# Fitting a helical minibinder to transcription elongation factor 1 homolog

How does a binder grip a surface where acidic side chains lie among hydrophobic ones? Nonpolar groups favor burial, while carboxylates give up water reluctantly unless they receive a polar partner. This site on the eumetazoan transcription elongation factor 1 homolog poses both demands to a 78-residue minibinder.

Target sequence: AVSSALQRVSSSGSTMGRRKSKRKPMAKKKLTGDLDTQFTCPFCNHEKSCDVKMERSRNTGIISCTVCLEEFQTPITYLSEPVDVYSDWIDACESANQ

Starting binder sequence: SRAMKRRLLDAILARIDDFERRHGVDGGEFRRQAYEILALVPDEDESPAAMRALARDMALLADKIDRRGRYYAYKRRQ

Backbone model:
Amino acid sequence: AVSSALQRVSSSGSTMGRRKSKRKPMAKKKLTGDLDTQFTCPFCNHEKSCDVKMERSRNTGIISCTVCLEEFQTPITYLSEPVDVYSDWIDACESANQ
Amino acid sequence: SRAMKRRLLDAILARIDDFERRHGVDGGEFRRQAYEILALVPDEDESPAAMRALARDMALLADKIDRRGRYYAYKRRQ
């Protein structure tokens, strides 16, 4: 059991450990495959093309598409997970389209 | 502060309950995180700094929950 997902570290702690905990994972639907680490690029729409880097020493999450090379950065906290960076990217794209 | 902790816990648990209803997913990890945040400050600590830290961390957790909800809403639209 790896239920100690939350630690108070100085900036961005790695608190994402519970995706595999004894609590039910995100069982909403297993068919998407876009839970925590594999995301579809909002620009080129290539599936499973995005890499997320959590630079905790700089409180920055960076997501980039390996196909079209579009990139986005957003502030993170010790509670942030890769999916949260992706969600911020999608929100930013939607805000730009108004 | 025991009263502050109660208020913060009630608020975040309500938000987690709403998250589960709206998206049909388990919020247990968020509940665990809420209790871990509260455990970082002893009940008898009445200092303003401790109270600000609790409120700040619960706000961060609330924001994380909201972001995760938007992610699931987006995925449903795809």

All structures and changes in binding described here are computed, not measured.

The starting binder engages mainly through helix 3. Its D57, L60 and K64 meet the target loop T77 to L79, and its Y71 and Y74 rest on target V83, Y86 and I90. Binder K64, R67, R68, R70, K75 and R77 pair with target carboxylates. Each variant is made from the best design so far, called the incumbent, and compared with it. Mutations always refer to the binder.

## R56Q

Given R56Q, the variant is expected to bind about as well as the incumbent. Neither arginine nor glutamine makes a lasting target contact from this helix 3 position, so the charge appears dispensable, although the pose shifts. The starting design remains the incumbent.

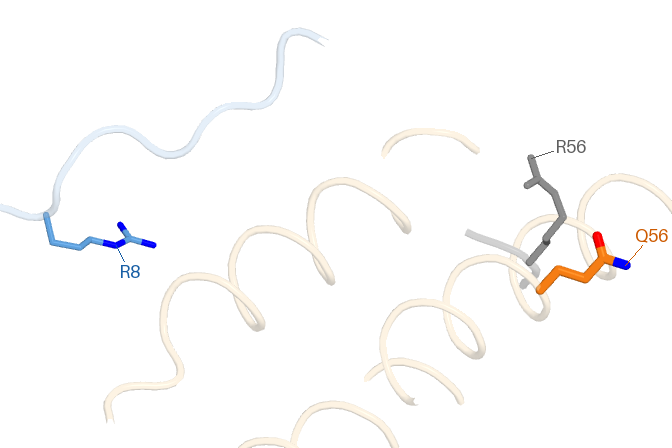
R56Q near target R8, with the old side chain in gray, the new one in orange and target residues in blue. Here and below, any dashes link polar atoms that lie close in one sampled model; the description keeps to bonds found in a majority of the models.

## Y71F

Y71F is a probable wash for predicted binding. Phenylalanine lies against target V83 and Y86 as tyrosine does, suggesting that the ring does the work at this helix 3 position in the present pose. Tyrosine stays.

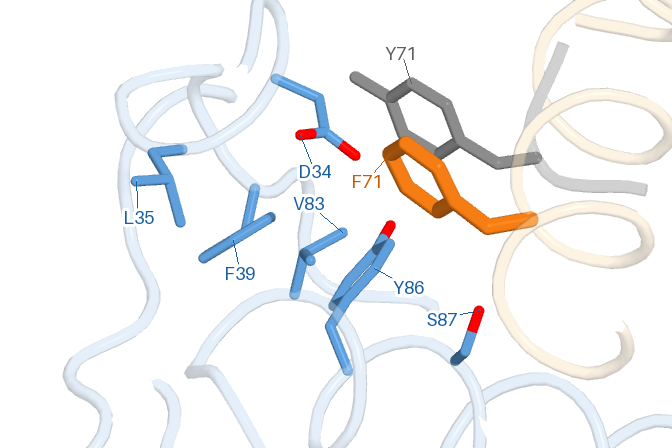
Y71F with target F39, V83 and Y86 among its neighbors.

## R68K

R68K merits a look because it is predicted to impair binding severely. From helix 3, arginine forms salt bridges with target E81 and D84 and presses against target V83. The lysine variant has no reliable pose. Both residues are positive, so the likely difference is arginine's longer reach and broad guanidinium group, which can engage several partners. Arginine is kept.

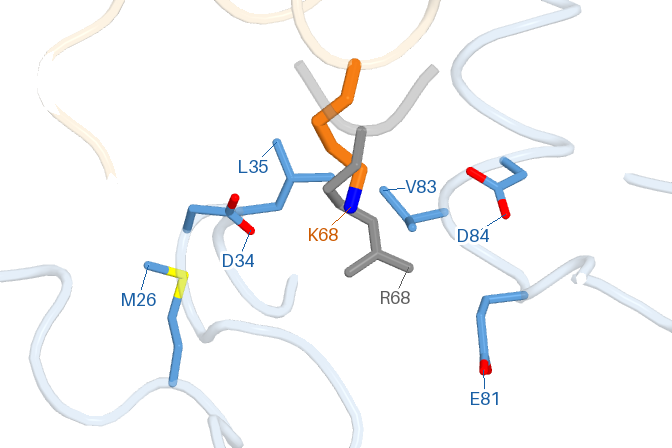
R68K amid target residues including E81, V83 and D84.

## I37Y

With I37Y, predicted affinity stands far below the incumbent's. The helix 2 isoleucine only grazes target Y78, yet the tyrosine variant cannot be placed with confidence. A bulky ring may crowd the interface or the binder's own helices. The mutation is dropped.

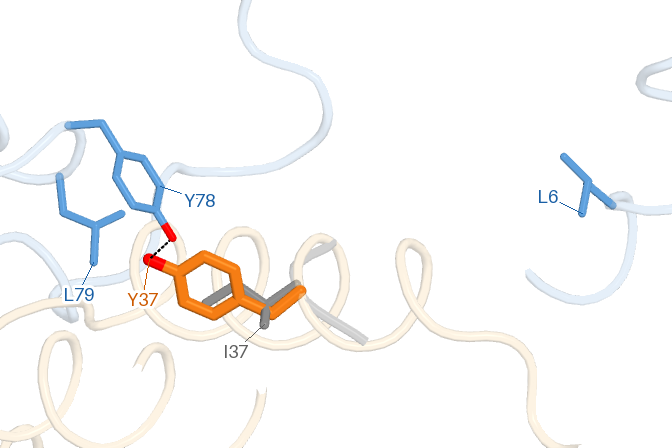
I37Y beside target L6, Y78 and L79.

## I37A

Mutant I37A shows greatly diminished binding in the model. Shrinking the side chain that brushes target Y78 also leaves no dependable pose. Since both larger and smaller replacements fail, isoleucine probably fills a closely fitted space that supports the binding face. It is retained.

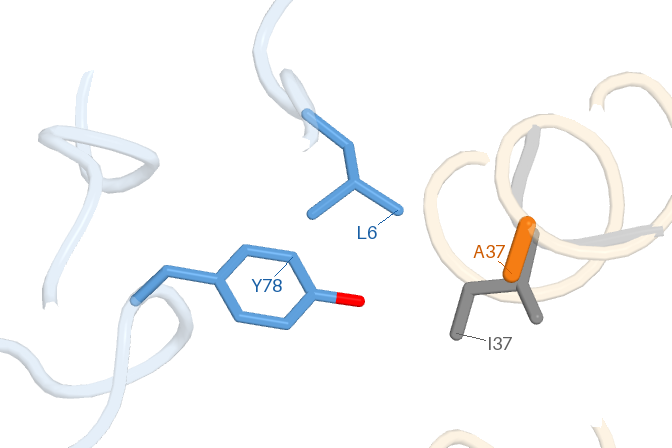
I37A laid onto the earlier design's pose, with target L6 and Y78.

## Y74R

Once Y74R is in place, the binder is predicted to hold the target more loosely. The helix 3 tyrosine covers target I90. Arginine keeps that contact and adds salt bridges to target D91 and E94, while the shifted pose brings binder I37 against target L79. However, binder R77 loses its bridge to target E94. The new arginine may simply compete for acids that already have partners, and it is not kept.

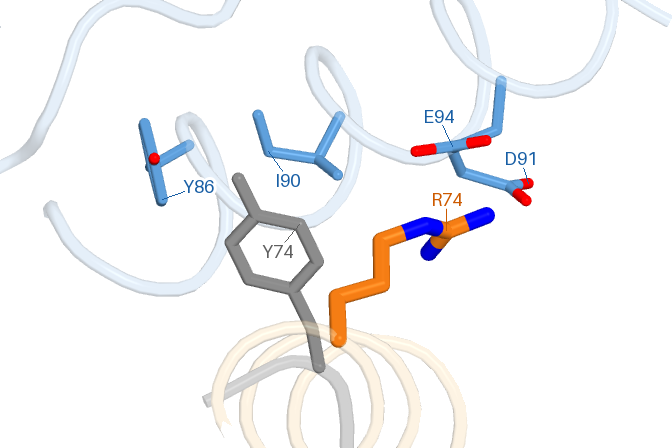
Y74R with target Y86, I90, D91 and E94.

## R56W

Given R56W, the variant is expected to match the incumbent in binding. The pose moves, but tryptophan finds no stable target contact, just as arginine and glutamine find none. The position seems tolerant of size as well as charge. The incumbent stands.

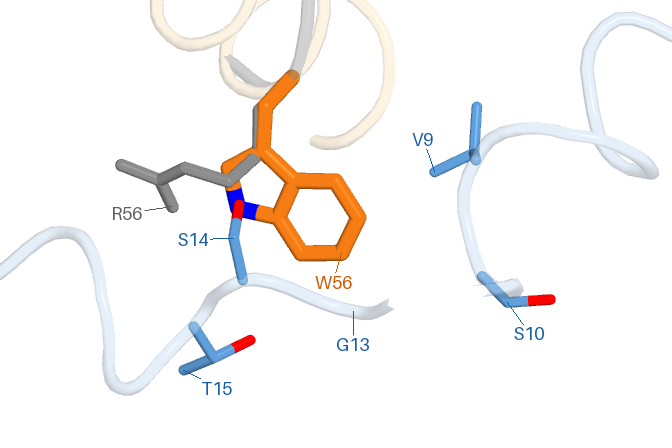
R56W near target V9, S10 and G13 to T15, with the old binder laid onto the new pose.

## L60A

L60A is a probable impairment to modelled binding. Leucine on helix 3 sits against target T77, whereas alanine only skims target T77 and L79 in an altered pose. A methyl group is probably too short to bury this part of the loop, so leucine remains.

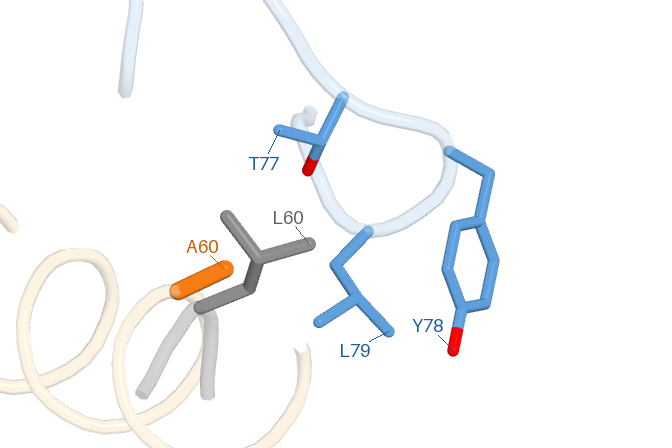
L60A facing target T77, Y78 and L79.

## Y72W

Y72W is instructive because it leaves predicted binding about level. Although the pose shifts, neither ring engages the target consistently. Successive helical residues point roughly 100 degrees apart, so a neighbor of binder Y71 need not share its role. The mutation is set aside.

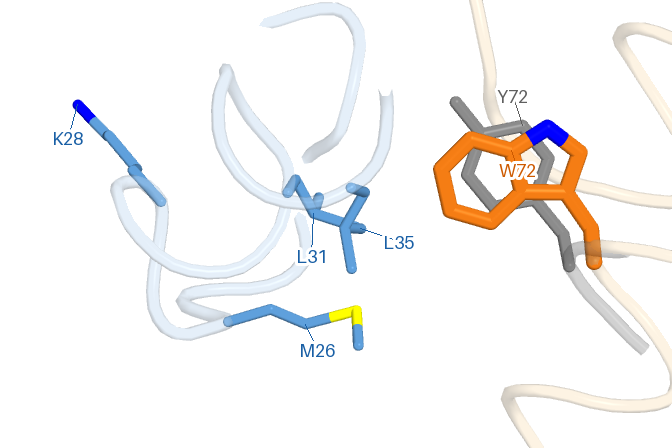
Y72W with target M26, K28, L31 and L35.

## L40M

With L40M, predicted affinity rises above the incumbent's. Neither side chain holds a steady target contact from helix 2 at this stage, but the pose adjusts and binder R67 gains packing against target S87. Flexible methionine may let the helices settle differently. L40M enters the incumbent.

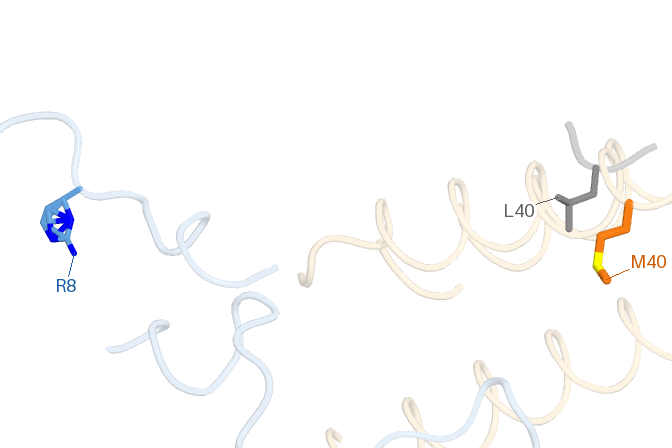
L40M near target R8.

## Y71E

Mutant Y71E has sharply diminished binding in the prediction. Tyrosine rests on target V83 and Y86, while the glutamate variant yields no trustworthy pose. Unlike phenylalanine, glutamate removes the ring and brings negative charge toward an acidic surface, and either change could explain the loss. Tyrosine is retained.

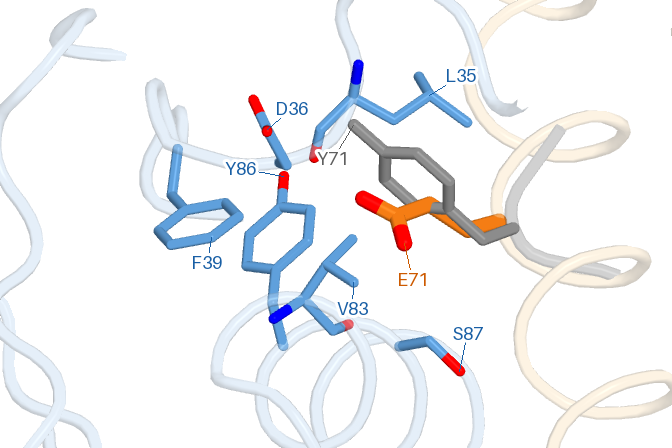
Y71E among target residues including D36, F39, V83 and Y86.

## D10A

Once D10A is made, the binder is expected to bind much as before. The pose changes, but neither aspartate nor alanine on helix 1 has a persistent target partner. The mutation is not carried forward.

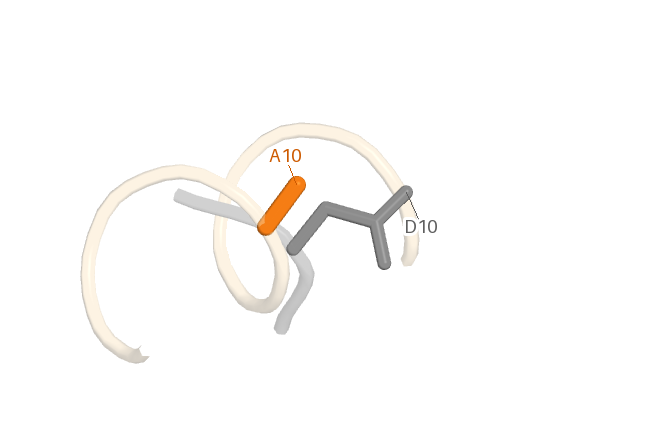
D10A, with no target residue close enough to be drawn.

## A59S

Given A59S, the variant is expected to surpass the incumbent in binding. This helix 3 position has no regular target contact with or without the hydroxyl, and binder K64 loses packing against target D84. The contacts do not explain the gain. A59S joins L40M in the incumbent.

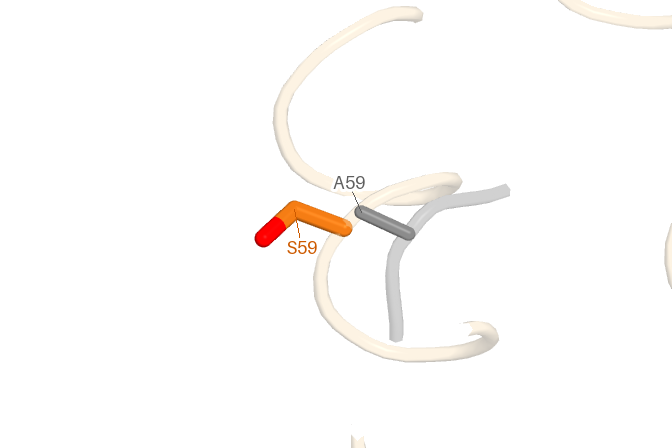
A59S, with no target residue within drawing distance.

## D57S

D57S is a probable setback for predicted binding. The helix 3 aspartate both hydrogen-bonds to target Y78 and lies against it, but serine makes only glancing contact with target Y78 and L79. Serine probably lacks the reach to keep the bond. Aspartate stays, showing that an acid can suit an acidic target when it has a specific partner.

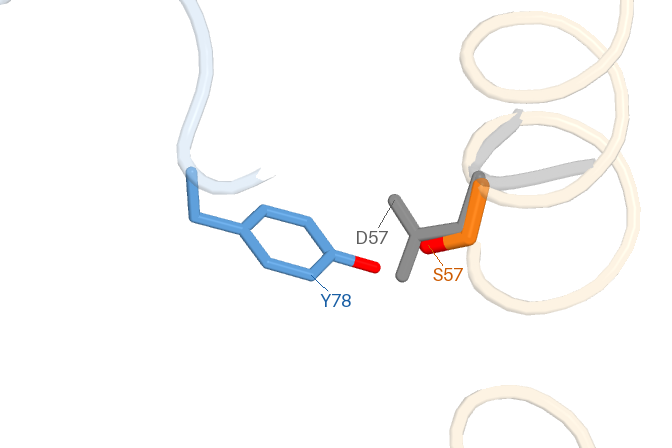
D57S beside target Y78, with the old binder laid onto the new pose.

## F30L

F30L merits a look because it improves computed binding. Neither residue touches the target steadily from helix 2. Elsewhere, binder Y71 gains packing on target D36 and F39, and binder K64 regains packing on target D84 while losing its salt bridge to target E81. The smaller side chain may alter how the binder's helices fit together, and thus how helix 3 meets the target. The incumbent now carries F30L, L40M and A59S.

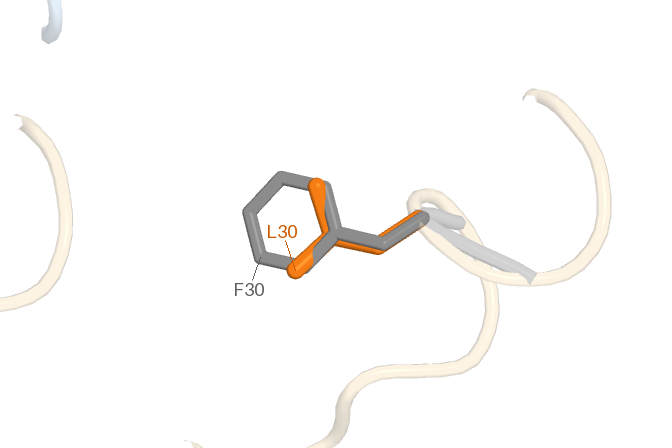
F30L, with the old binder laid onto the new pose and no target residue near enough to draw.

## D66E

With D66E, predicted affinity stays near the incumbent's. Neither acid forms a lasting target contact from helix 3. Neighboring binder R67 gains packing on target D88 as the pose shifts, but an added contact need not bring a net benefit. The incumbent is unchanged.

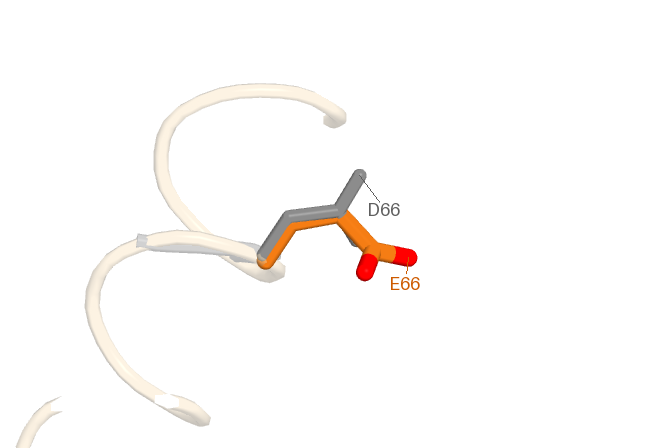
D66E, with no target residue close enough to appear.

## Y35M

Mutant Y35M shows diminished binding in the model. Neither side chain on helix 2 maintains a target contact, so the contacts leave the loss unexplained. The pose does move, and the ring may help to maintain the binder's shape. Tyrosine is kept.

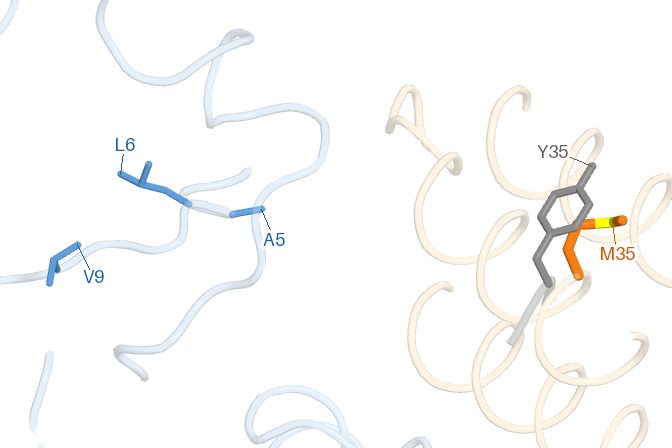
Y35M with target A5, L6 and V9.

## Y71F in the F30L, L40M, A59S background

Once Y71F is introduced here, the binder is predicted to bind more loosely. Tyrosine now hydrogen-bonds to target D36 and nestles against target D36, F39, V83 and Y86. Phenylalanine keeps target V83 and Y86 and reaches target D34, but gives up the rest.

In the shifted pose, binder K64 and R68 gain salt bridges to target E81, while binder K75 loses its bridge to target D36 and binder R67 its backbone hydrogen bond to target S87. The same mutation is neutral in the starting design, so the hydroxyl appears to matter only once it has a partner. Tyrosine stays.

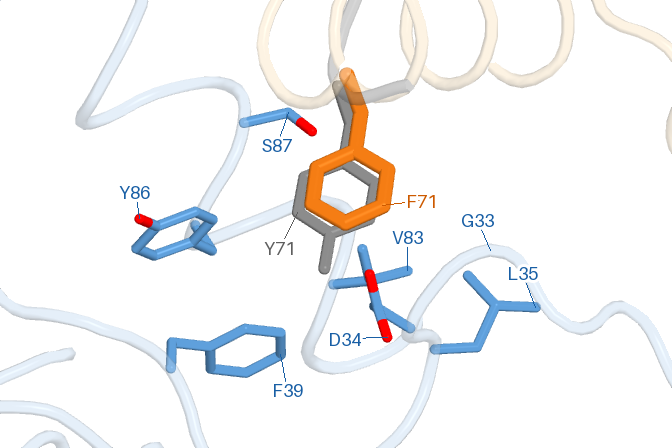
Y71F with surrounding target residues including D34, F39, V83 and Y86.

## Q33D

Given Q33D, the variant is expected to bind better than the incumbent. Glutamine on helix 2 scarcely reaches target L79, whereas aspartate settles against it. Meanwhile, binder K64 and R68 lose packing on target D84 and L35, respectively. A closer fit at the loop may help, but a carboxylate is no natural partner for leucine, so the explanation is incomplete. Q33D is carried forward.

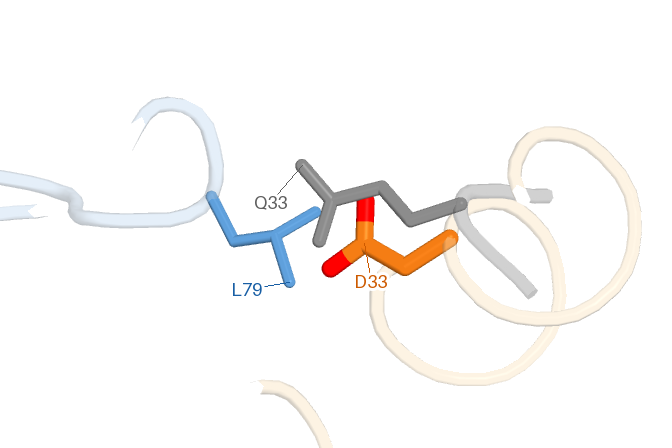
Q33D beside target L79.

## F30L, Q33D, L40M and A59S together

The best design overall carries these four mutations and is predicted to bind far better than the start.

Final binder sequence: SRAMKRRLLDAILARIDDFERRHGVDGGELRRDAYEILAMVPDEDESPAAMRALARDMSLLADKIDRRGRYYAYKRRQ

Its interface is modelled with confidence. Helix 3 remains central, and helix 2 now contributes more: binder E29, R32, D33 and M40 lie against target T32, L31, L79 and Y78, respectively. Binder R32 also hydrogen-bonds to the backbone of target L31, while binder E29 remains close to the like-charged target E81.

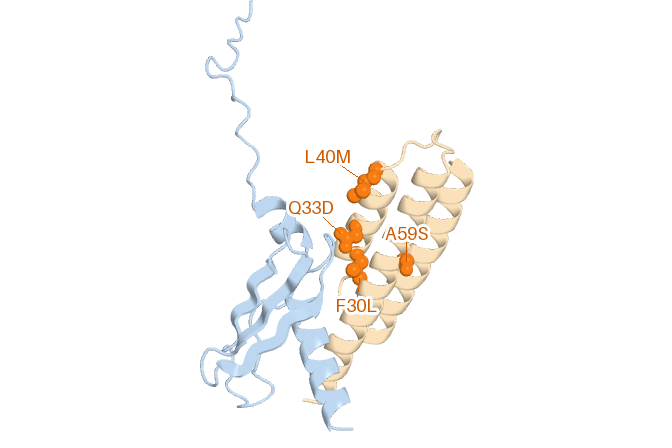
The final complex, with the target in pale blue, the binder in pale orange and side chains that differ from the start as orange spheres.

## What this target wants from a binder

The predictions favor a helix that combines basic side chains with aromatic rings. Binder R67, R68, R70, K75 and R77 pair with target D88, D84, D91, D36 and E94, respectively, and position 68 strongly prefers arginine to lysine. Tyrosine suits binder position 71, where it covers target F39, V83 and Y86 and bonds to target D36, and position 74, over target I90.

At the target's T77 to L79 loop, the favored binder offers a hydrogen-bonding aspartate at 57, a full-sized leucine at 60 and a lysine at 64 that reaches the backbone. In supporting roles, the predictions favor binder L30, D33, Y35, I37, M40 and S59, several of which have little direct contact. The substitutions tried at binder positions 10, 56, 66 and 72 make little difference.

The predictions argue against shortening binder residues 57 and 60, resizing 37, replacing the ring at 35 with methionine, placing an acid at 71, or adding arginine at 74, where the nearby target carboxylates already have partners.